The target was a 23S rRNA (pseudouridine1915-N3)-methyltransferase from Tissierellia, or possibly one domain of it. Enzymes of this family methylate ribosomal RNA.

Target sequence: MIKIIETGKIPKEYQVIIDDFIKKTSPYEKVQIVSLKEIKLKKDESNLNEKLRDETQKAIESASGRIIFLDANGKNPDSEEFKNEIIKSKNIGETISFVIGGSYGFDHNMIKSYEKISFGRMTLLHHMTTLILTEAIYRSFKMTQNSNYNK

The starting binder was a 66-residue minibinder: SAIELIEKKLERVLANHPDGPEIKEAILNFFKKLINGEPISEEEFEKANKAFEELAKAEEKLEESQ

Co-folded model of the target and the binder:
């Protein structure tokens, strides 16, 4: 299966699109979103380091199997490379947990040794990353069906 | 449809934003292309990213006033 661990609440309108990709992916692979609470940043930002540490810890605790962080410093795979990693894990029955941080990202010391990917140079809101990820997962399975979806 | 839901939210949240129409168009173009599996240019990604940042600010202001 594929788990997507996201810190923060997904807005309803984005959830409609995400759910559609998950539904279309369901014949090939189960995709589950685990939504974690985002810790409120104080006005003076004095709790930023504690916020990132606690959010990152909770995300790691919620993850299972192969853990891959969505992080700007991660590798930027093309569609074929991403598909190959999805199919590799599926072929051996391995769960993949994709981890998406909250609005301020992660505690980088805690994720230093973990696998990391990026979907490009953009600074994305974490909900956009979730949308792009769910589409990329669906596209990976459609590419194995010899579809023209990736044009 | 998902696009109609997104459009109604954008109109509500951005009603008084001076750049509301441009922000709305950038976000809707992004979602339409994403849903249809169409290529999204680097310029389109940059416009969408800026538009989502403005939307997040506008949503935060609206929540604070409630």
């Amino acid at each position: 299966m594929i788990k997507i661990i996201e810190t923060g609440k997904i807005p309803k309108e984005y959830q409609v699109i995400i759910d559609d990709f998950i539904k279309k992916t369901s014949p090939y692979e189960k995709v589950q979103i685990v939504s974690l609470k985002e810790i409120k940043l104080k006005k003076d930002e004095s709790n930023l380091n504690e916020k990132l540490r606690d959010e990152t810890q909770k995300a790691i605790e919620s993850a299972s199997g192969r853990i891959i962080f969505l992080d700007a410093n991660g590798k930027n795979p093309d569609s074929e490379e991403f598909k190959n990693e999805i199919i590799k894990s599926k072929n051996i029955g391995e769960t993949i947990s994709f981890v998406i941080g909250g609005s301020y990202g992660f505690d980088h010391n805690m994720i230093k040794s973990y696998e990391k990917i990026s979907f490009g140079r953009m600074t994305l809101l974490h909900h956009m990353t979730t949308l792009i990820l769910t589409e990329a997962i669906y596209r990976s399975f459609k590419m194995t069906q010899n579809s023209n979806y990736n044009k | 449809s998902a696009i109609e839901l997104i459009e109604k939210k954008l109109e509500r949240v951005l009603a008084n934003h001076p750049d509301g129409p441009e922000i709305k168009e950038a976000i809707l173009n992004f979602f339409k292309k994403l849903i249809n599996g169409e290529p999204i240019s680097e310029e389109e990604f940059e416009k969408a990213n800026k538009a989502f940042e403005e939307l997040a600010k506008a949503e935060e202001k609206l929540e604070e006033s409630q």

The site on the target comprised a helix bearing Glu13, Tyr14, Val16 and Ile17, a second bearing Met128, Leu131, Ile132 and Glu135, and the loop from Met122 to Leu125. Three binder helices lay against it. Each mutant was compared with the reference, the best design up to that point. All structures and binding effects described here were predicted by computer, and none was measured.

## Mutant 1: position 46

Changing glutamate 46 to aspartate, in the binder's third helix, left predicted binding about the same. The glutamate had no steady contact, whereas the shorter aspartate formed a salt bridge with target Arg121. Exposed charge pairs compete with water, which may explain why this one brought no clear gain.

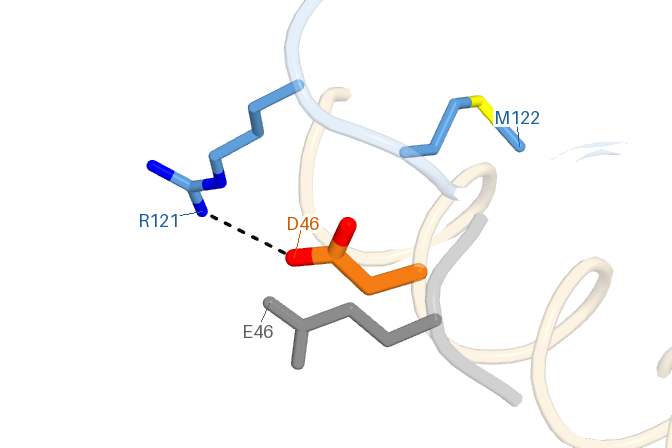
Glutamate 46 to aspartate near target Arg121 and Met122, with the old side chain gray, the new one orange and target residues blue. These views use one predicted model apiece and draw its polar contacts as dashes; the text goes by what most predictions agree on, which may be fewer bonds.

## Mutant 2: position 37

Substituting glycine 37 to tyrosine was predicted to impair binding. The glycine, in a binder loop, had only grazed target Tyr149, and the mutant could not be placed reliably on the target. The loop may have needed glycine's flexibility or lacked room for a ring.

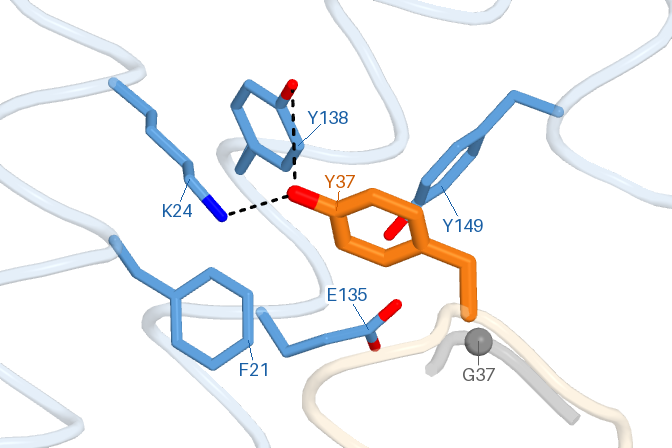
Glycine 37 to tyrosine, with target Phe21, Lys24, Glu135, Tyr138 and Tyr149.

## Mutant 3: position 34

Leucine 34 to histidine, in the second helix, was inferior by the score. The leucine had rested against target Leu131 and Glu135, but with histidine the binding mode became uncertain. A polar ring was probably a poor partner for the hydrocarbon of Leu131.

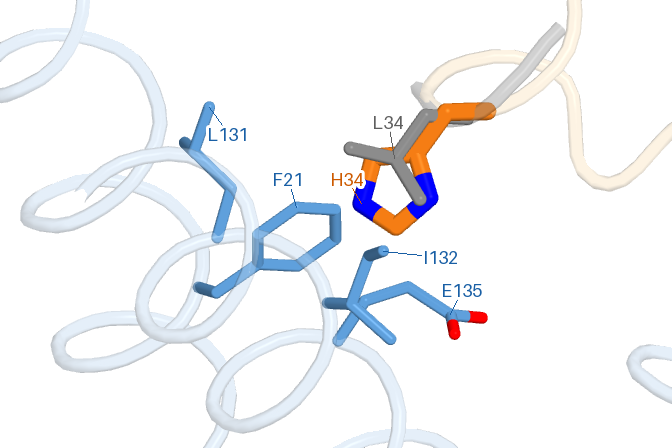
Leucine 34 to histidine, overlaid on the earlier pose, with target Phe21, Leu131, Ile132 and Glu135.

## Mutant 4: positions 2, 39 and 42

Together, alanine 2 to leucine, proline 39 to tyrosine and glutamate 42 to aspartate were predicted to impair binding. In the reference, the alanine met target Val16 and Ile17, the loop proline brushed target Lys151, and the glutamate paired with target Arg121. The mutant had no dependable pose, and no single substitution could be blamed.

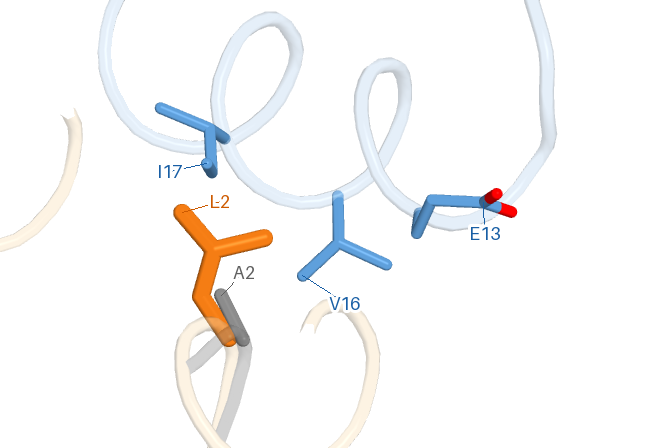
Alanine 2 to leucine, overlaid on the earlier pose, with target Glu13, Val16 and Ile17.

## Mutant 5: positions 30, 39 and 46

Phenylalanine 30 to tyrosine, proline 39 to glutamine and glutamate 46 to arginine gave a mutant inferior by the score. Its placement was uncertain. Of the original residues, only the phenylalanine had packed firmly, against target Met128 and Ile132. A hydroxyl there might have been costly to bury, although that change was not tested alone.

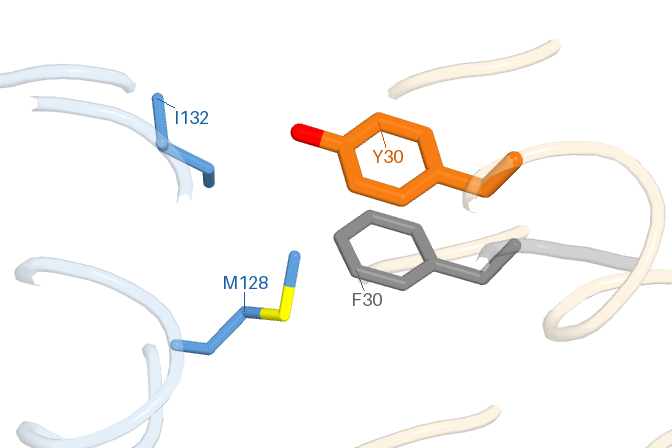
Phenylalanine 30 to tyrosine, with target Met128 and Ile132.

## Mutant 6: position 6

Isoleucine 6 to alanine, in the first helix, was predicted to improve binding greatly. The isoleucine had pressed against target Glu13 and Ile17, while alanine only skimmed these and Val16, and the pose shifted. Binder Ala2 moved from target Val16 and Ile17 to Asp20, binder Leu5 reached Val16, and binder Lys9 gained contact with target Lys12 but lost its salt bridge to Glu13.

The branched side chain may have propped the binder in a less favorable position, a reminder that a contact is not always a benefit. This mutant became the reference.

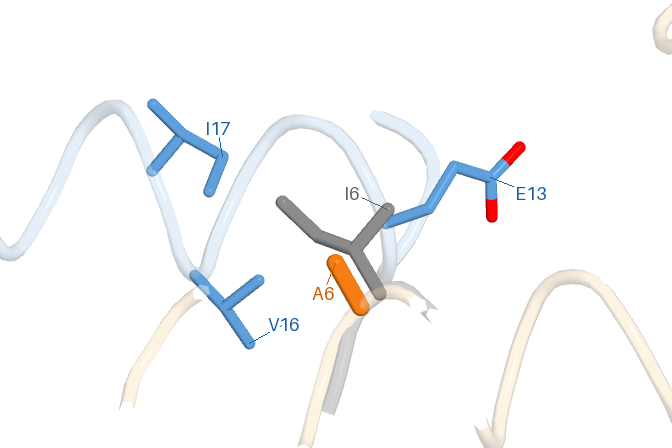
Isoleucine 6 to alanine, with the old binder overlaid on the new pose beside target Glu13, Val16 and Ile17.

## Mutant 7: position 59

Glutamate 59 to arginine, in the third helix, was far superior by the score. The glutamate had sat close to target Glu13, placing two negative charges together. Arginine formed a salt bridge with Glu13 and also leaned on target Pro11. Turning repulsion into attraction probably explained the gain, which came despite binder Glu46 losing contact with target Met122. The new reference carried both Ala6 and Arg59.

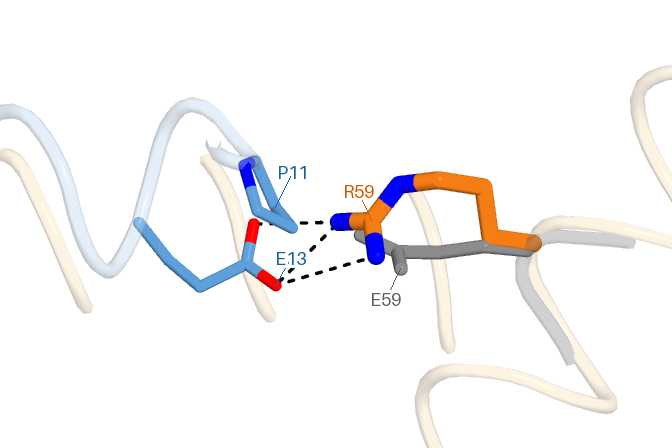
Glutamate 59 to arginine, with target Pro11 and Glu13.

## Mutant 8: positions 34, 46 and 59

Combining leucine 34 to phenylalanine, glutamate 46 to methionine and arginine 59 to methionine was predicted to impair binding severely. No trustworthy pose emerged. Position 46 had had no steady partner, but methionine at 59 could not keep the salt bridge to target Glu13. The ring at 34 may also have crowded target Phe21, Leu131 and Glu135, where leucine had fitted. These effects could not be separated.

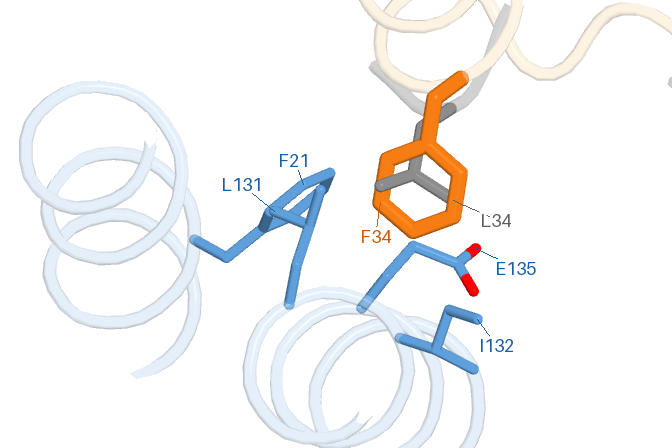
Leucine 34 to phenylalanine, with target Phe21, Leu131, Ile132 and Glu135.

## Mutant 9: positions 2, 9 and 46

With alanine 2 to tyrosine, lysine 9 to isoleucine and glutamate 46 to glutamine, the design was far inferior by the score. The tyrosine kept contact with target Asp20 and added Val16. The isoleucine kept target Lys12 and Glu13 but lost Val16, and the glutamine grazed target Met122. Elsewhere, binder Asn49 lost its hydrogen bond to the backbone of target Thr123 and its contact with Leu124. These modest changes did not readily explain so large a drop.

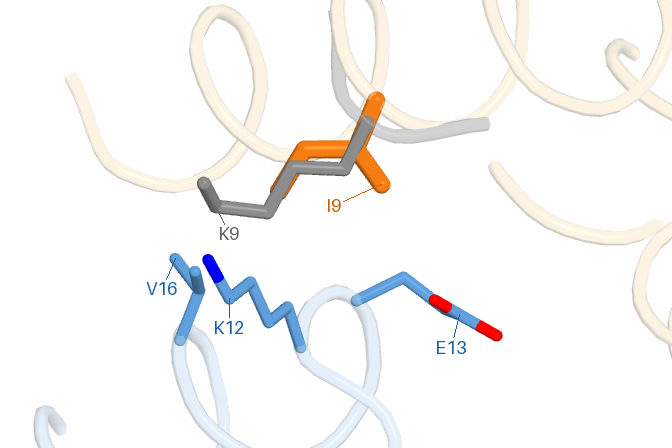
Lysine 9 to isoleucine, with target Lys12, Glu13 and Val16.

## Mutant 10: position 45

Predicted binding was impaired by phenylalanine 45 to asparagine, in the third helix. The ring had packed against target Ile132, whereas asparagine found no lasting partner. Binder Asn49 also lost its contact with target Leu124 and its hydrogen bond to the backbone of Leu125. A small polar residue probably left this hydrophobic patch poorly covered.

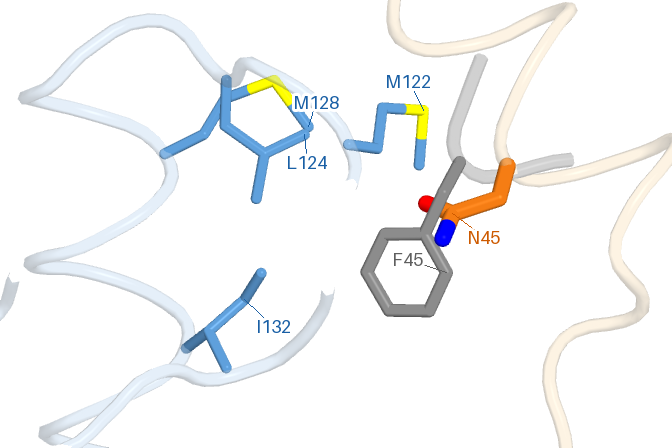
Phenylalanine 45 to asparagine, with target Met122, Leu124, Met128 and Ile132.

## Mutant 11: position 53

Glutamate 53 to glutamine made little difference by the score. Its contact with target Leu125 loosened and binder Lys9 left target Val16, while binder Phe30 gained target Leu131 and Ile132. The negative charge seemed dispensable beside a nonpolar partner. The reference was kept.

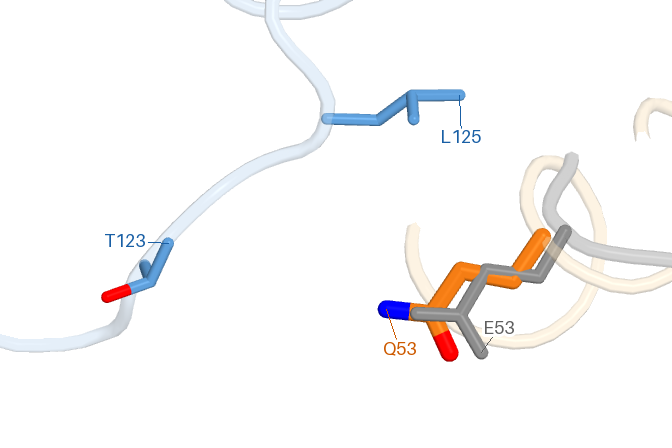
Glutamate 53 to glutamine, with target Thr123 and Leu125.

## Mutant 12: position 48

Alanine 48 to arginine was predicted to impair binding. The alanine had lightly touched target Met128, and arginine made no stable contact. Binder Phe45 gained target Met122, but binder Lys9, Ile35 and Asn49 lost their links to target Val16, Phe21 and Thr123, respectively. A long, charged side chain beside a hydrophobic patch may have unsettled the fit.

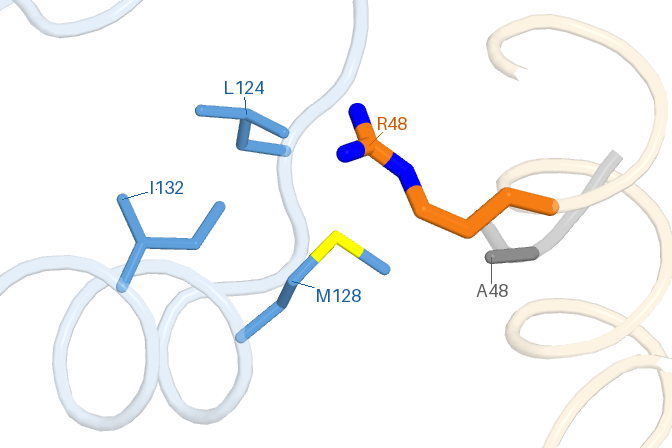
Alanine 48 to arginine, with target Leu124, Met128 and Ile132.

## Mutant 13: positions 3, 9 and 45

The combination of isoleucine 3 to leucine, lysine 9 to isoleucine and phenylalanine 45 to leucine was superior by the score. Position 3 still only brushed target Ile17, and position 9 kept target Lys12 and Glu13 while losing Val16. Leucine 45 packed against target Met122 instead of Ile132, which binder Phe30 now reached. Binder Glu46 also met Met122, while binder Leu5, Ile35 and Asn49 lost contacts.

Unlike asparagine, leucine kept position 45 hydrophobic, which may have suited the patch. No one substitution could take the credit, however, and Ile9 had also appeared in the far inferior mutant 9. All three entered the reference.

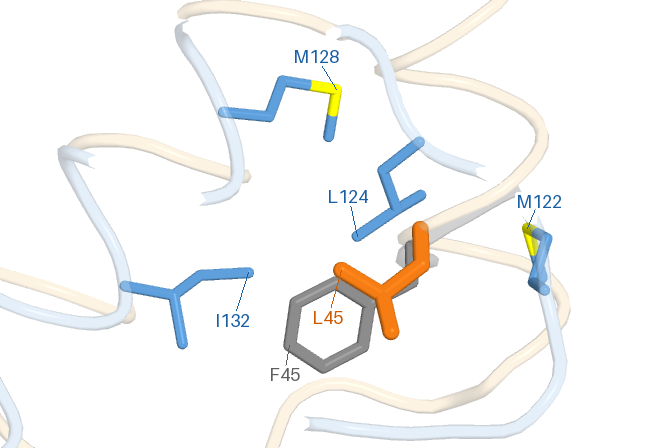
Phenylalanine 45 to leucine, with target Met122, Leu124, Met128 and Ile132.

## Mutant 14: positions 2, 5 and 46

Alanine 2 to glycine, leucine 5 to aspartate and glutamate 46 to lysine left predicted binding essentially unchanged. The glycine replaced packing against target Asp20 with a hydrogen bond from its own backbone. The aspartate lay against target Val16, which leucine had only skimmed, and the lysine kept contact with target Met122. These positions appeared tolerant, though opposing effects could have cancelled.

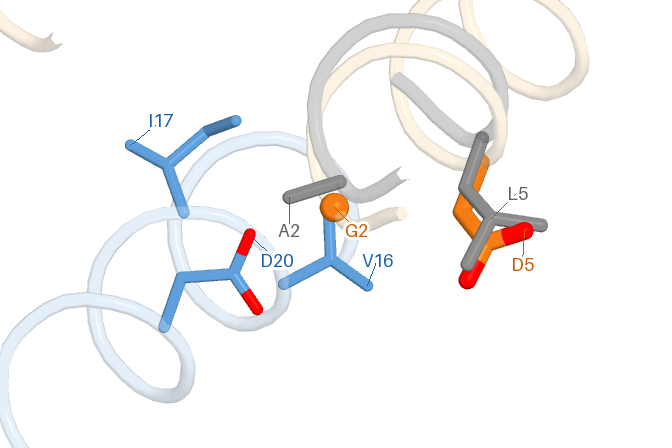
Alanine 2 to glycine and leucine 5 to aspartate, with target Val16, Ile17 and Asp20.

## Mutant 15: positions 9, 34 and 52

The mutant carrying isoleucine 9 to lysine, leucine 34 to alanine and phenylalanine 52 to asparagine was inferior by the score. The lysine regained target Val16. Leucine had packed against target Phe21, Leu131, Ile132 and Glu135, but alanine merely grazed Leu131 and Glu135. The asparagine hydrogen-bonded to target Tyr14 and touched Leu125, giving up the ring's contact with Met128. Losing two large hydrophobic side chains plausibly outweighed the new bond.

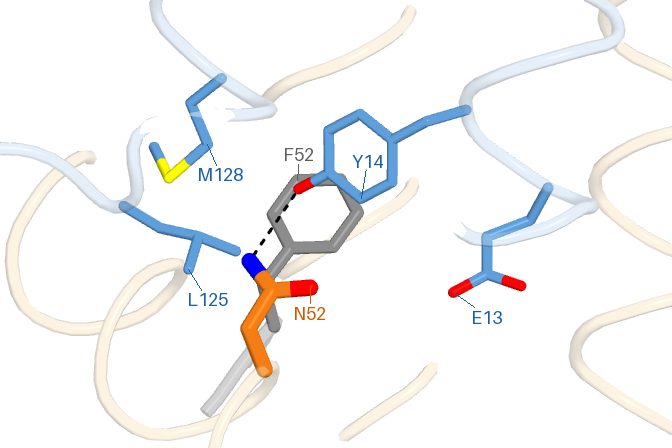
Phenylalanine 52 to asparagine, with target Glu13, Tyr14, Leu125 and Met128.

## Mutant 16: positions 5, 34 and 55

Leucine 5 to asparagine, leucine 34 to phenylalanine and leucine 55 to proline were together predicted to impair binding sharply. The asparagine settled against target Val16, the phenylalanine kept leucine's partners, and the proline largely withdrew from target Glu13. Proline disrupts helices and may have distorted the third, near binder Arg59. Yet phenylalanine 34 had also been in mutant 8, so it too remained suspect.

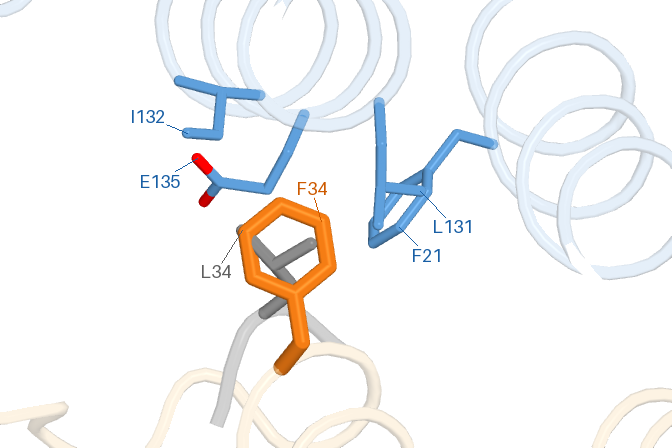
Leucine 34 to phenylalanine, with target Phe21, Leu131, Ile132 and Glu135.

## Mutant 17: position 35

Isoleucine 35 to methionine, in the second helix, was about level with the reference by the score. Both side chains packed against target Ile17, suggesting that either hydrophobic shape would serve. The isoleucine stayed.

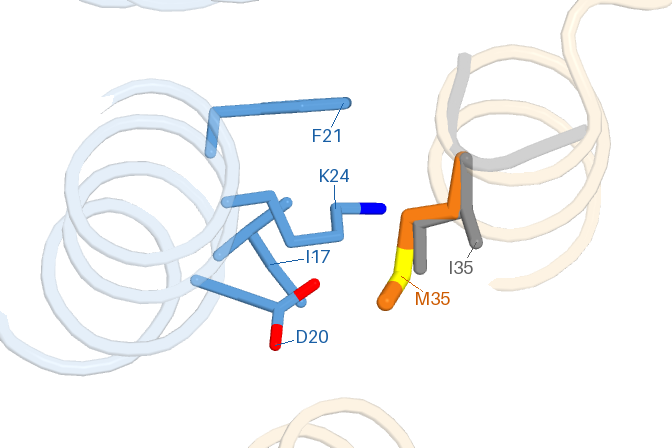
Isoleucine 35 to methionine, with target Ile17, Asp20, Phe21 and Lys24.

## Mutant 18: position 2

Alanine 2 to proline had no clear effect on predicted binding. Both residues rested against target Asp20. Proline is often tolerated at the start of a helix, where the backbone NH it lacks is not needed for helical hydrogen bonds.

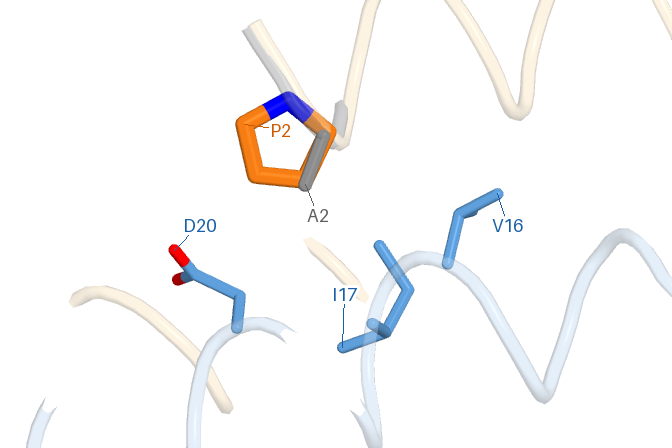
Alanine 2 to proline, with target Val16, Ile17 and Asp20.

## What the predictions favored

The best design was mutant 13, far superior to the start by the score and modelled with a confident interface. It carried isoleucine 3 to leucine, isoleucine 6 to alanine, lysine 9 to isoleucine, phenylalanine 45 to leucine and glutamate 59 to arginine.

Final sequence: SALELAEKILERVLANHPDGPEIKEAILNFFKKLINGEPISEEELEKANKAFEELAKAREKLEESQ

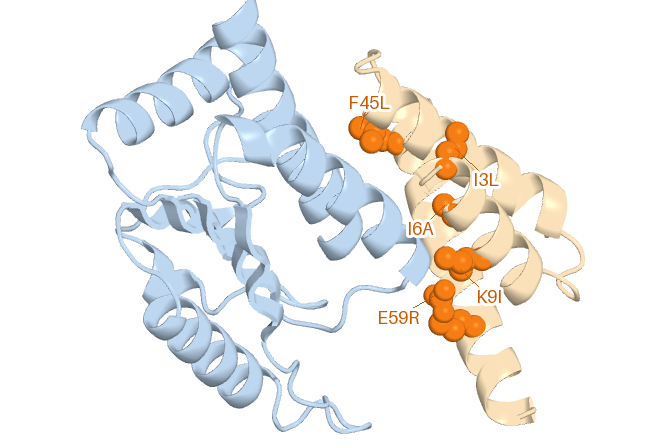
The final complex, with the target pale blue, the binder pale orange and side chains that differ from the start as orange spheres.

The predictions favored a hydrophobic center, with binder Phe30, Phe31, Leu34, Ile35 and Phe52 covering target Tyr14, Ile17, Phe21, Met128, Leu131 and Ile132. Leucine outperformed histidine at 34, and no mutant with another residue there kept pace. Along the target's loop, binder position 45 suited a hydrophobic side chain, and Asn49 hydrogen-bonded to the backbone of target Leu125. Binder positions 2, 46 and 53 allowed some variation.

The clearest preferences lay around target Glu13: a small side chain at binder position 6 and a positive one at 59. The predictions argued against a negative charge at 59, polar replacements at 34 or 45, tyrosine at 37, arginine at 48 and, less certainly, proline within the third helix.